Designing a minibinder for an HPr family phosphocarrier

The surface this binder covers has two parts: an extended strand near the target's N-terminus, and a helical face where nonpolar side chains lie beside basic ones. The target is an HPr family phosphocarrier from Rhodospirillales, and the 69-residue minibinder meets it with a helix and a sheet.

Target sequence: MEEDAMAIRLDPQGLRFWQAAAVASPSDMAGAGESAATPAANPLLLRSTLRITNSRGLHARAAAKLVSLAERFSACLTVSRDGQKVPACSIMGLMMLGAGKGSEVVVEAEGWDAREALDAVAGLIEAGFHED

Starting binder: PSPEEFIREMIEIGKLLLEEYKEDGDVEVIIVFHFIRDKNGERRVDFADIYIYDENGNELMHVQEYNPQ

Predicted starting complex, target first:
Amino acid sequence: MEEDAMAIRLDPQGLRFWQAAAVASPSDMAGAGESAATPAANPLLLRSTLRITNSRGLHARAAAKLVSLAERFSACLTVSRDGQKVPACSIMGLMMLGAGKGSEVVVEAEGWDAREALDAVAGLIEAGFHED
Amino acid sequence: PSPEEFIREMIEIGKLLLEEYKEDGDVEVIIVFHFIRDKNGERRVDFADIYIYDENGNELMHVQEYNPQ
Repeated sequence: MEEDAMAIRLDPQGLRFWQAAAVASPSDMAGAGESAATPAANPLLLRSTLRITNSRGLHARAAAKLVSLAERFSACLTVSRDGQKVPACSIMGLMMLGAGKGSEVVVEAEGWDAREALDAVAGLIEAGFHED
Repeated sequence: PSPEEFIREMIEIGKLLLEEYKEDGDVEVIIVFHFIRDKNGERRVDFADIYIYDENGNELMHVQEYNPQ
């Protein structure tokens, strides 16, 4: 198996393409934490319906905050809107939901830390992603 | 989704993040695309790392986005 990578730098000074800036391979992280799950015999998904309250909705920065938060947990998290379901680990997916201010989203969590994960994500959404 | 489409979408997301994070001051966004070869030997993008640094080099954000294939 052969590894290769390409880096692109974006900055506010203008369009600069650093195609030769091969910073040594960044730390590759591809991990799925697996934990022994011995739950009380209730296999239900935990879920919460939440309303988007910030002016910009689930835009790029908000999605990044949600992904960063979700990565701290082992639970499998998904976000749904209008019949579309996306993984909470995807900025692209979250933005494609098109969840603007006033939209309802359903967050589902499954795993040994599902309650903690759901509570954290719900808290972020209820705080309006710490915007306005 | 083709490798070109994923790369294009990630660059657009990077531009949005750059614009939105500048509320914290000057930042830079670095996107690292990681490629693998499929069973036919053809190069395709597997995932991208997205990093945001402030003007002092402190990491503000790092996430990974996998190509859905």

All structures and binding effects here are a computational model's judgments, not measurements. Each round makes one replacement in the baseline, the best binder so far.

1. Q: Is the interaction with the target likely to be reinforced by Q64T? A: Yes, likely reinforced, and Thr64 enters the baseline. On the binder's third strand, glutamine and threonine alike only graze target Glu71 and Cys89. Binder Ile13 gains packing on target Met95 while binder Phe35 loses target Met6, so the contacts offer no clear explanation. Threonine's preference for strands may help.

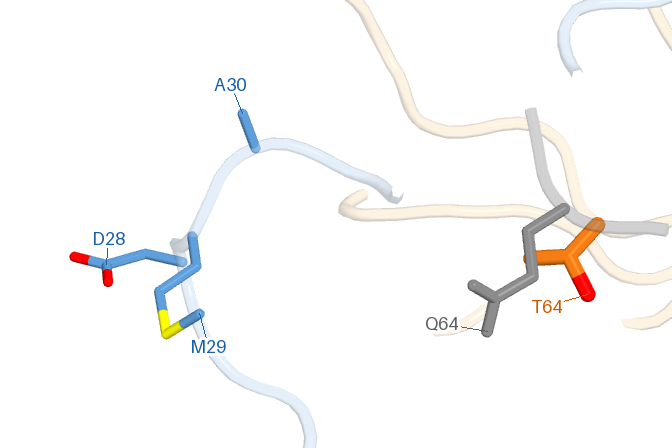
Q64T with target Asp28, Met29 and Ala30; close-ups show the old side chain in gray, the new in orange and target residues in blue. In every panel, a dashed line is a polar contact in that particular model; a bond that most other predictions lack is treated as absent in the text.

2. Q: How does F33L change affinity for the target? A: It probably lowers it. On the binder's first strand, leucine keeps the backbone hydrogen bond to target Met6 and the packing on Ile8, but stops packing against Met6. The broader aromatic ring may fill this space better.

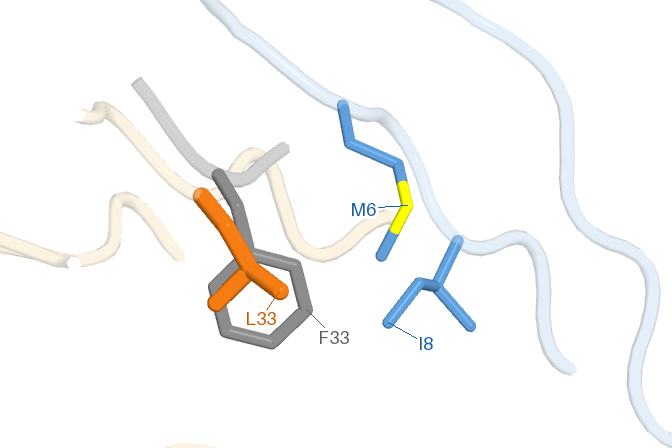
F33L beside target Met6 and Ile8.

3. Q: Is binding better after F33E, or not? A: It's predicted to be worse. The backbone bond survives again, but packing on both target Met6 and Ile8 disappears. A charged group presumably suits these greasy neighbors poorly, and the binder keeps Phe33.

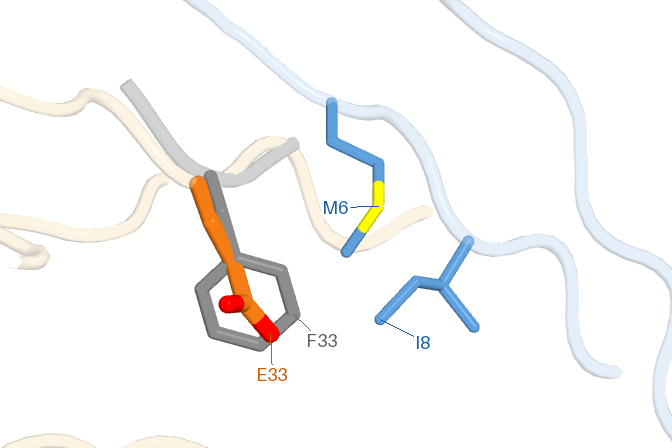
F33E beside target Met6 and Ile8.

4. Q: What's the binding outcome of D24E? A: A predicted reduction. Either acid on the binder's helix forms a salt bridge with target Arg61, and glutamate even adds packing there. The contacts don't explain the loss, though the longer chain may cost more to hold still.

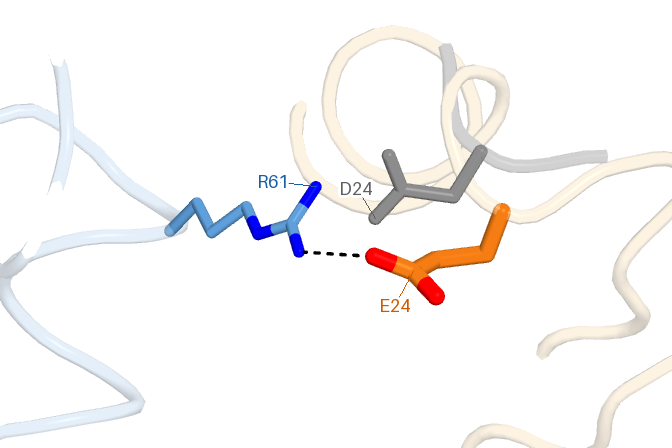
D24E near target Arg61, with the old binder laid onto the new pose.

5. Q: Is binding impaired by V63I? A: Not at all; it's predicted to be enhanced, and Ile63 joins the baseline. Valine on the binder's third strand rests against target Val67, whereas isoleucine also reaches Ala64, Ser68 and Ile91. One extra carbon seems to seat the strand more snugly, and binder Thr64 gains a backbone hydrogen bond to target Glu71.

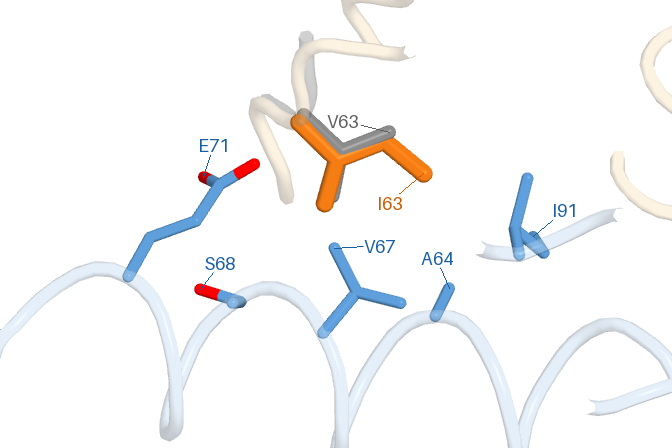
V63I among target Ala64, Val67, Ser68, Glu71 and Ile91.

6. Q: Is the interaction likely to be reinforced by F35I? A: No, likely left as is, so Phe35 stays. This first-strand position keeps its backbone bond and packing with target Asp4. Binder positions 33 and 35 both lose packing on target Met6, which suggests that losing this contact alone doesn't explain round 2.

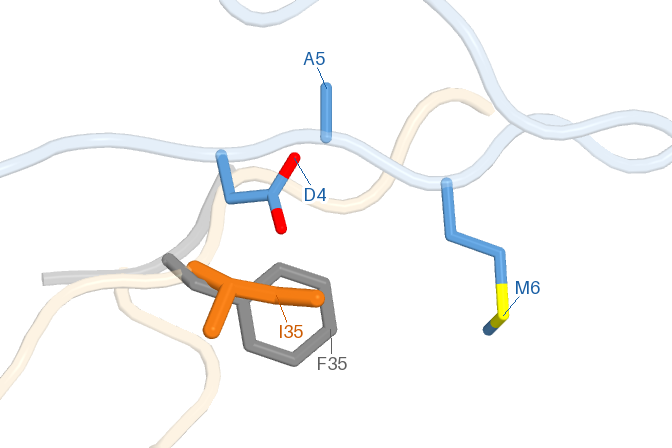
F35I along target Asp4, Ala5 and Met6.

7. Q: How does I63F change affinity? A: It probably leaves it unchanged, and Ile63 remains. The ring holds on to target Ala64, Val67 and Ile91 but gives up Ser68. This patch apparently rewards a nonpolar side chain larger than valine, with no further return beyond isoleucine.

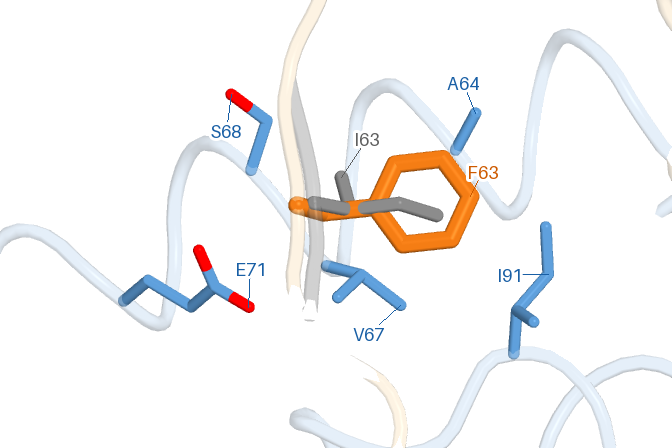
I63F among target Ala64, Val67, Ser68, Glu71 and Ile91.

8. Q: Is binding better after L17Y, or not? A: It's predicted to be far worse. Leu17 on the binder's helix lies against target Ala60. With tyrosine the binder cannot be placed reliably, so its contacts are unknown. A rigid, hydroxyl-tipped ring may not fit where the helices approach closely.

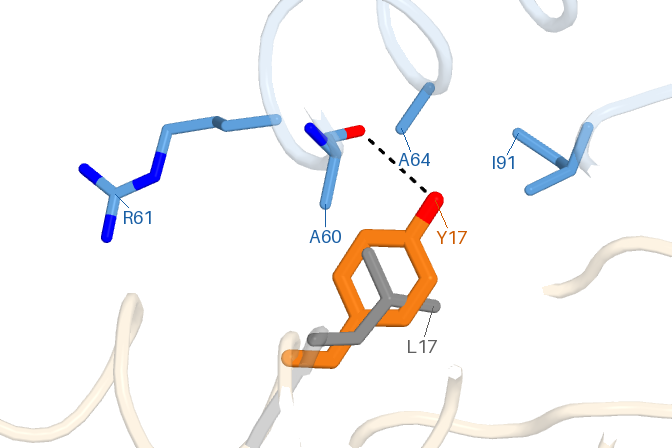
L17Y with target Ala60, Arg61, Ala64 and Ile91.

9. Q: What's the binding outcome of E9A? A: No meaningful shift is predicted, and the baseline stands. Glu9 on the binder's helix leans on target Met92, which alanine scarcely reaches. That contact seems dispensable, perhaps because other binder residues also cover the methionine.

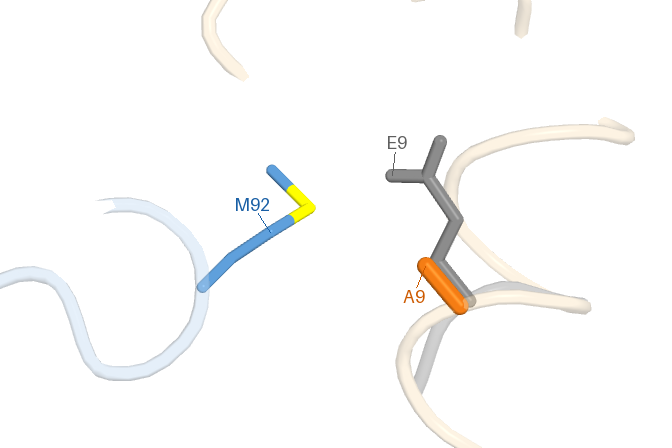
E9A beside target Met92.

10. Q: Is binding impaired by D49Y? A: Yes, it's expected to be impaired. Asp49 on the binder's second strand has no lasting target contact. Tyrosine reaches target Pro26, and binder His34 picks up target Glu3, but binder Ile63 loses target Ala64. The new contacts may come at the expense of fit elsewhere.

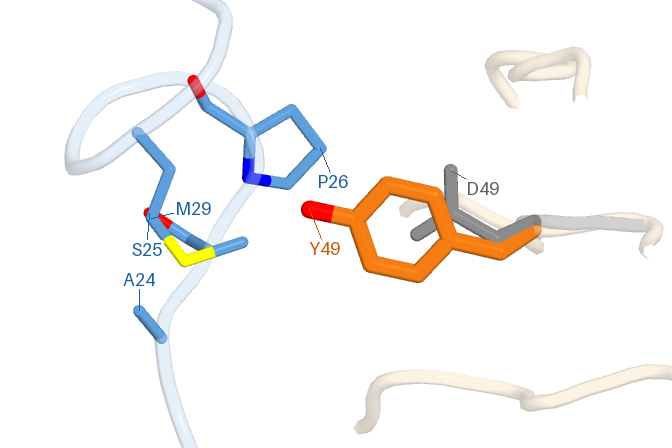
D49Y with target Ala24, Ser25, Pro26 and Met29.

11. Q: Is the interaction likely to be reinforced by E65S? A: No, likely undermined. Glu65 on the binder's third strand hydrogen-bonds to target Ser90 and the Ile91 backbone, and packs against Ser90 and Met92. Serine bonds and packs only with Ile91. Despite new contacts elsewhere, glutamate's reach and charge appear better suited to the start of this target helix, where backbone amides seek partners.

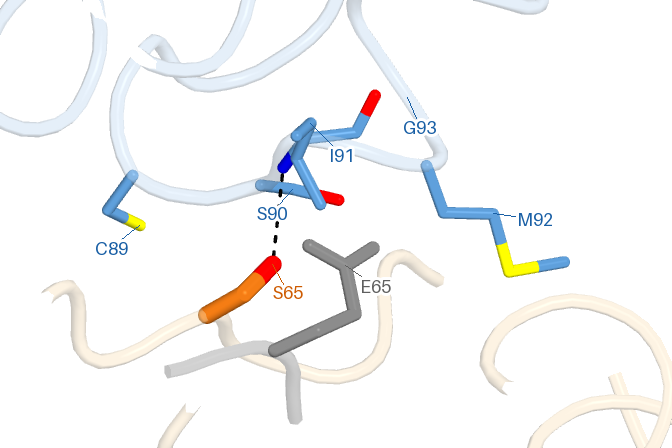
E65S beside target Cys89 through Gly93.

12. Q: How does E23Q change affinity? A: It probably leaves it unchanged, so Glu23 stays on the binder's helix. Its salt bridge with target Arg56 dwindles to a glancing contact with glutamine. Water may compete well enough that this ion pair adds little.

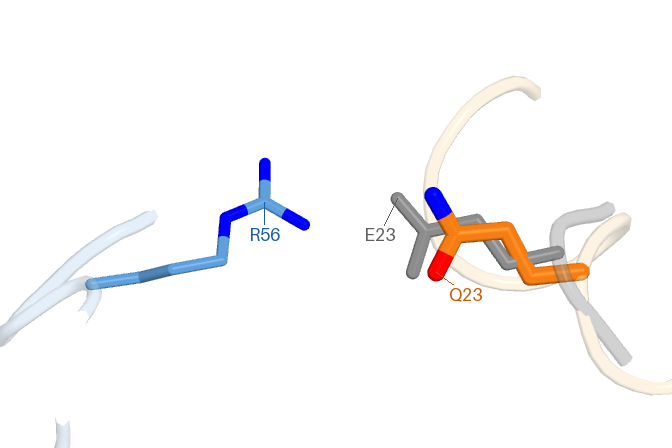
E23Q near target Arg56.

13. Q: Is binding better after E20H, or not? A: It's computed to be much worse. Glu20 on the binder's helix hydrogen-bonds to target His59 and the backbone of Ala60 and Arg61. Histidine bonds to target His59 and Arg56 but loses both bonds to the target backbone. A carboxylate probably caps this helix end in a way histidine cannot.

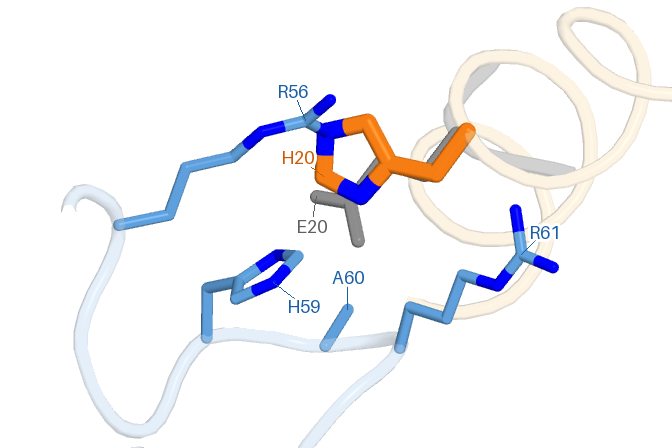
E20H with target Arg56, His59, Ala60 and Arg61.

14. Q: What's the binding outcome of V29R? A: A large predicted reduction. Val29 on the binder's first strand pairs backbone to backbone with target Leu10 and packs against it. Arginine loses both interactions, and binder Leu18 parts from target Leu10 and Asp11. The long, charged chain seems to pry open this end of the strand pairing.

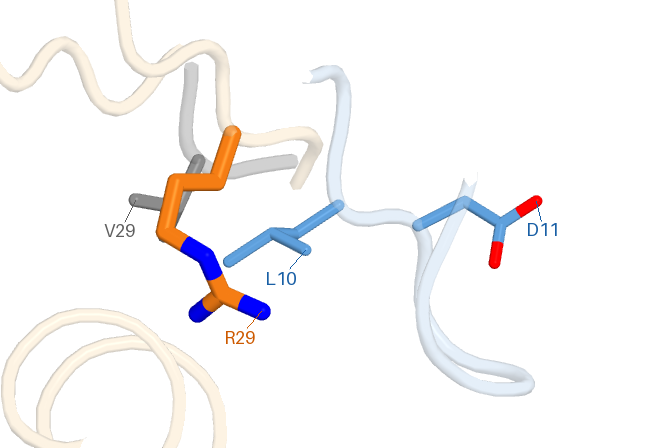
V29R beside target Leu10 and Asp11.

15. Q: Is binding impaired by I13H? A: Yes, severely, by prediction. Ile13 on the binder's helix nestles among target Ile91, Met92 and Met95. Histidine yields no trustworthy arrangement of the complex to inspect, but burying a polar ring in that hydrophobic cluster is plausibly costly.

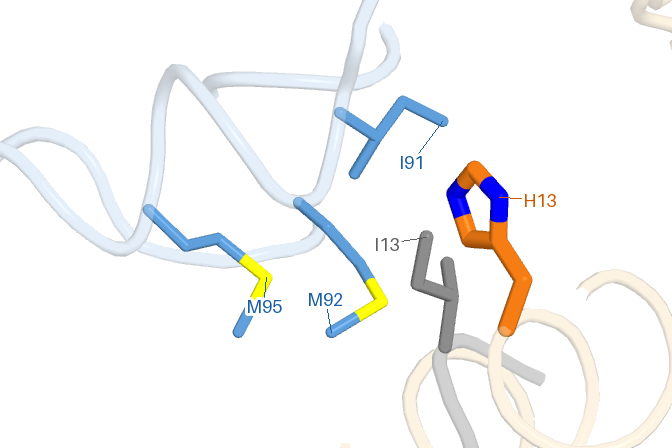
I13H with target Ile91, Met92 and Met95.

16. Q: Is the interaction likely to be reinforced by P1M? A: Yes, likely reinforced, and Met1 enters the baseline. Proline at the binder's N-terminus makes no consistent contact, while methionine settles on target Met92. Binder Pro68 joins it there, and binder Leu17 gains target Ile91. The flexible nonpolar chain may help enclose this patch.

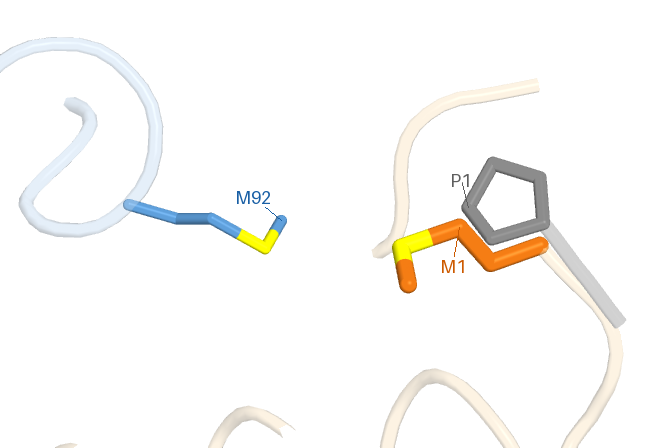
P1M near target Met92.

17. Q: How does E20L change affinity? A: It probably lowers it sharply. The hydrogen bonds with target His59 and Arg61 vanish, and leucine lies against target Ala64 and Lys65 instead. The binder's helix appears to slip, with Ile13 leaving target Met92 and Leu17 leaving target Ala60. Together with round 13, this suggests that the carboxylate anchors the helix.

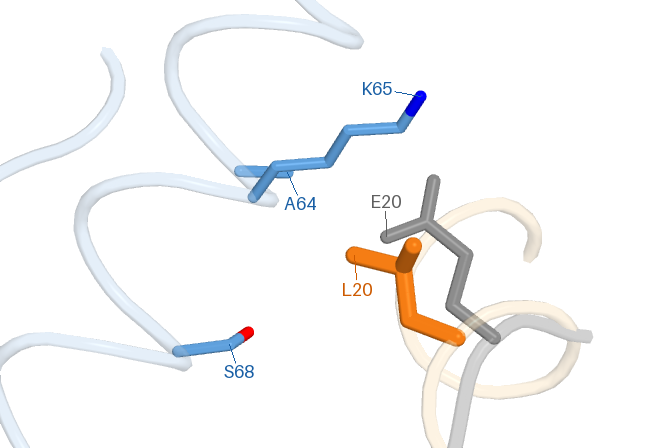
E20L with target Ala64, Lys65 and Ser68, the old binder laid onto the new pose.

18. Q: Is binding better after E28S, or not? A: Not better; it's predicted to be unchanged, and Glu28 stays. On the binder's first strand, a salt bridge with target Arg9 becomes a hydrogen bond, and binder Ile30 gains packing on that arginine. These contacts may make up for the lost charge.

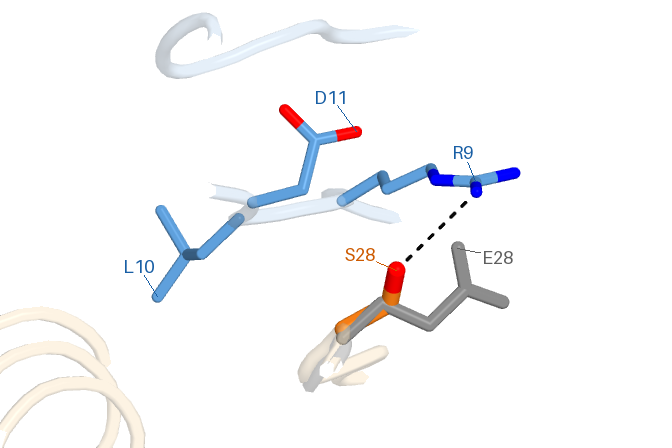
E28S along target Arg9, Leu10 and Asp11.

The best design is P1M+V63I+Q64T. Its interface is modelled with confidence, and it is predicted to bind far better than the start.

Final binder: MSPEEFIREMIEIGKLLLEEYKEDGDVEVIIVFHFIRDKNGERRVDFADIYIYDENGNELMHITEYNPQ

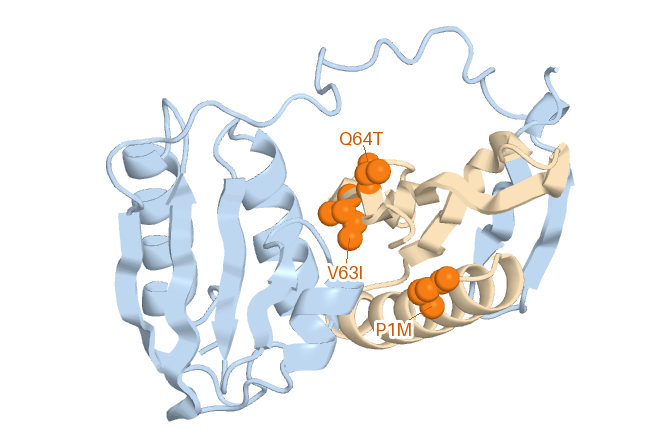
The whole final complex, with the target pale blue, the binder pale orange and the side chains of P1M+V63I+Q64T as orange spheres.

So what does this target want? On the helical face, the predictions favor nonpolar binder side chains: Ile13 against target Ile91, Met92 and Met95, Leu17 against target Ala60, Met1 over target Met92, and isoleucine or phenylalanine at 63 beside target Val67. They favor binder Glu20 and Glu65 for hydrogen bonds at the starts of target helices, the short Asp24 opposite target Arg61, and threonine over glutamine at 64. Along the target's strand, they favor backbone pairing supported by binder Val29 and the aromatic Phe33.

Binder positions 9, 23, 28 and 35 each tolerate the one replacement tried. The predictions argue against shrinking 33 or 65 or putting tyrosine at 49, and most strongly against polar rings at 13 or 17, arginine at 29, and giving up the carboxylate at 20.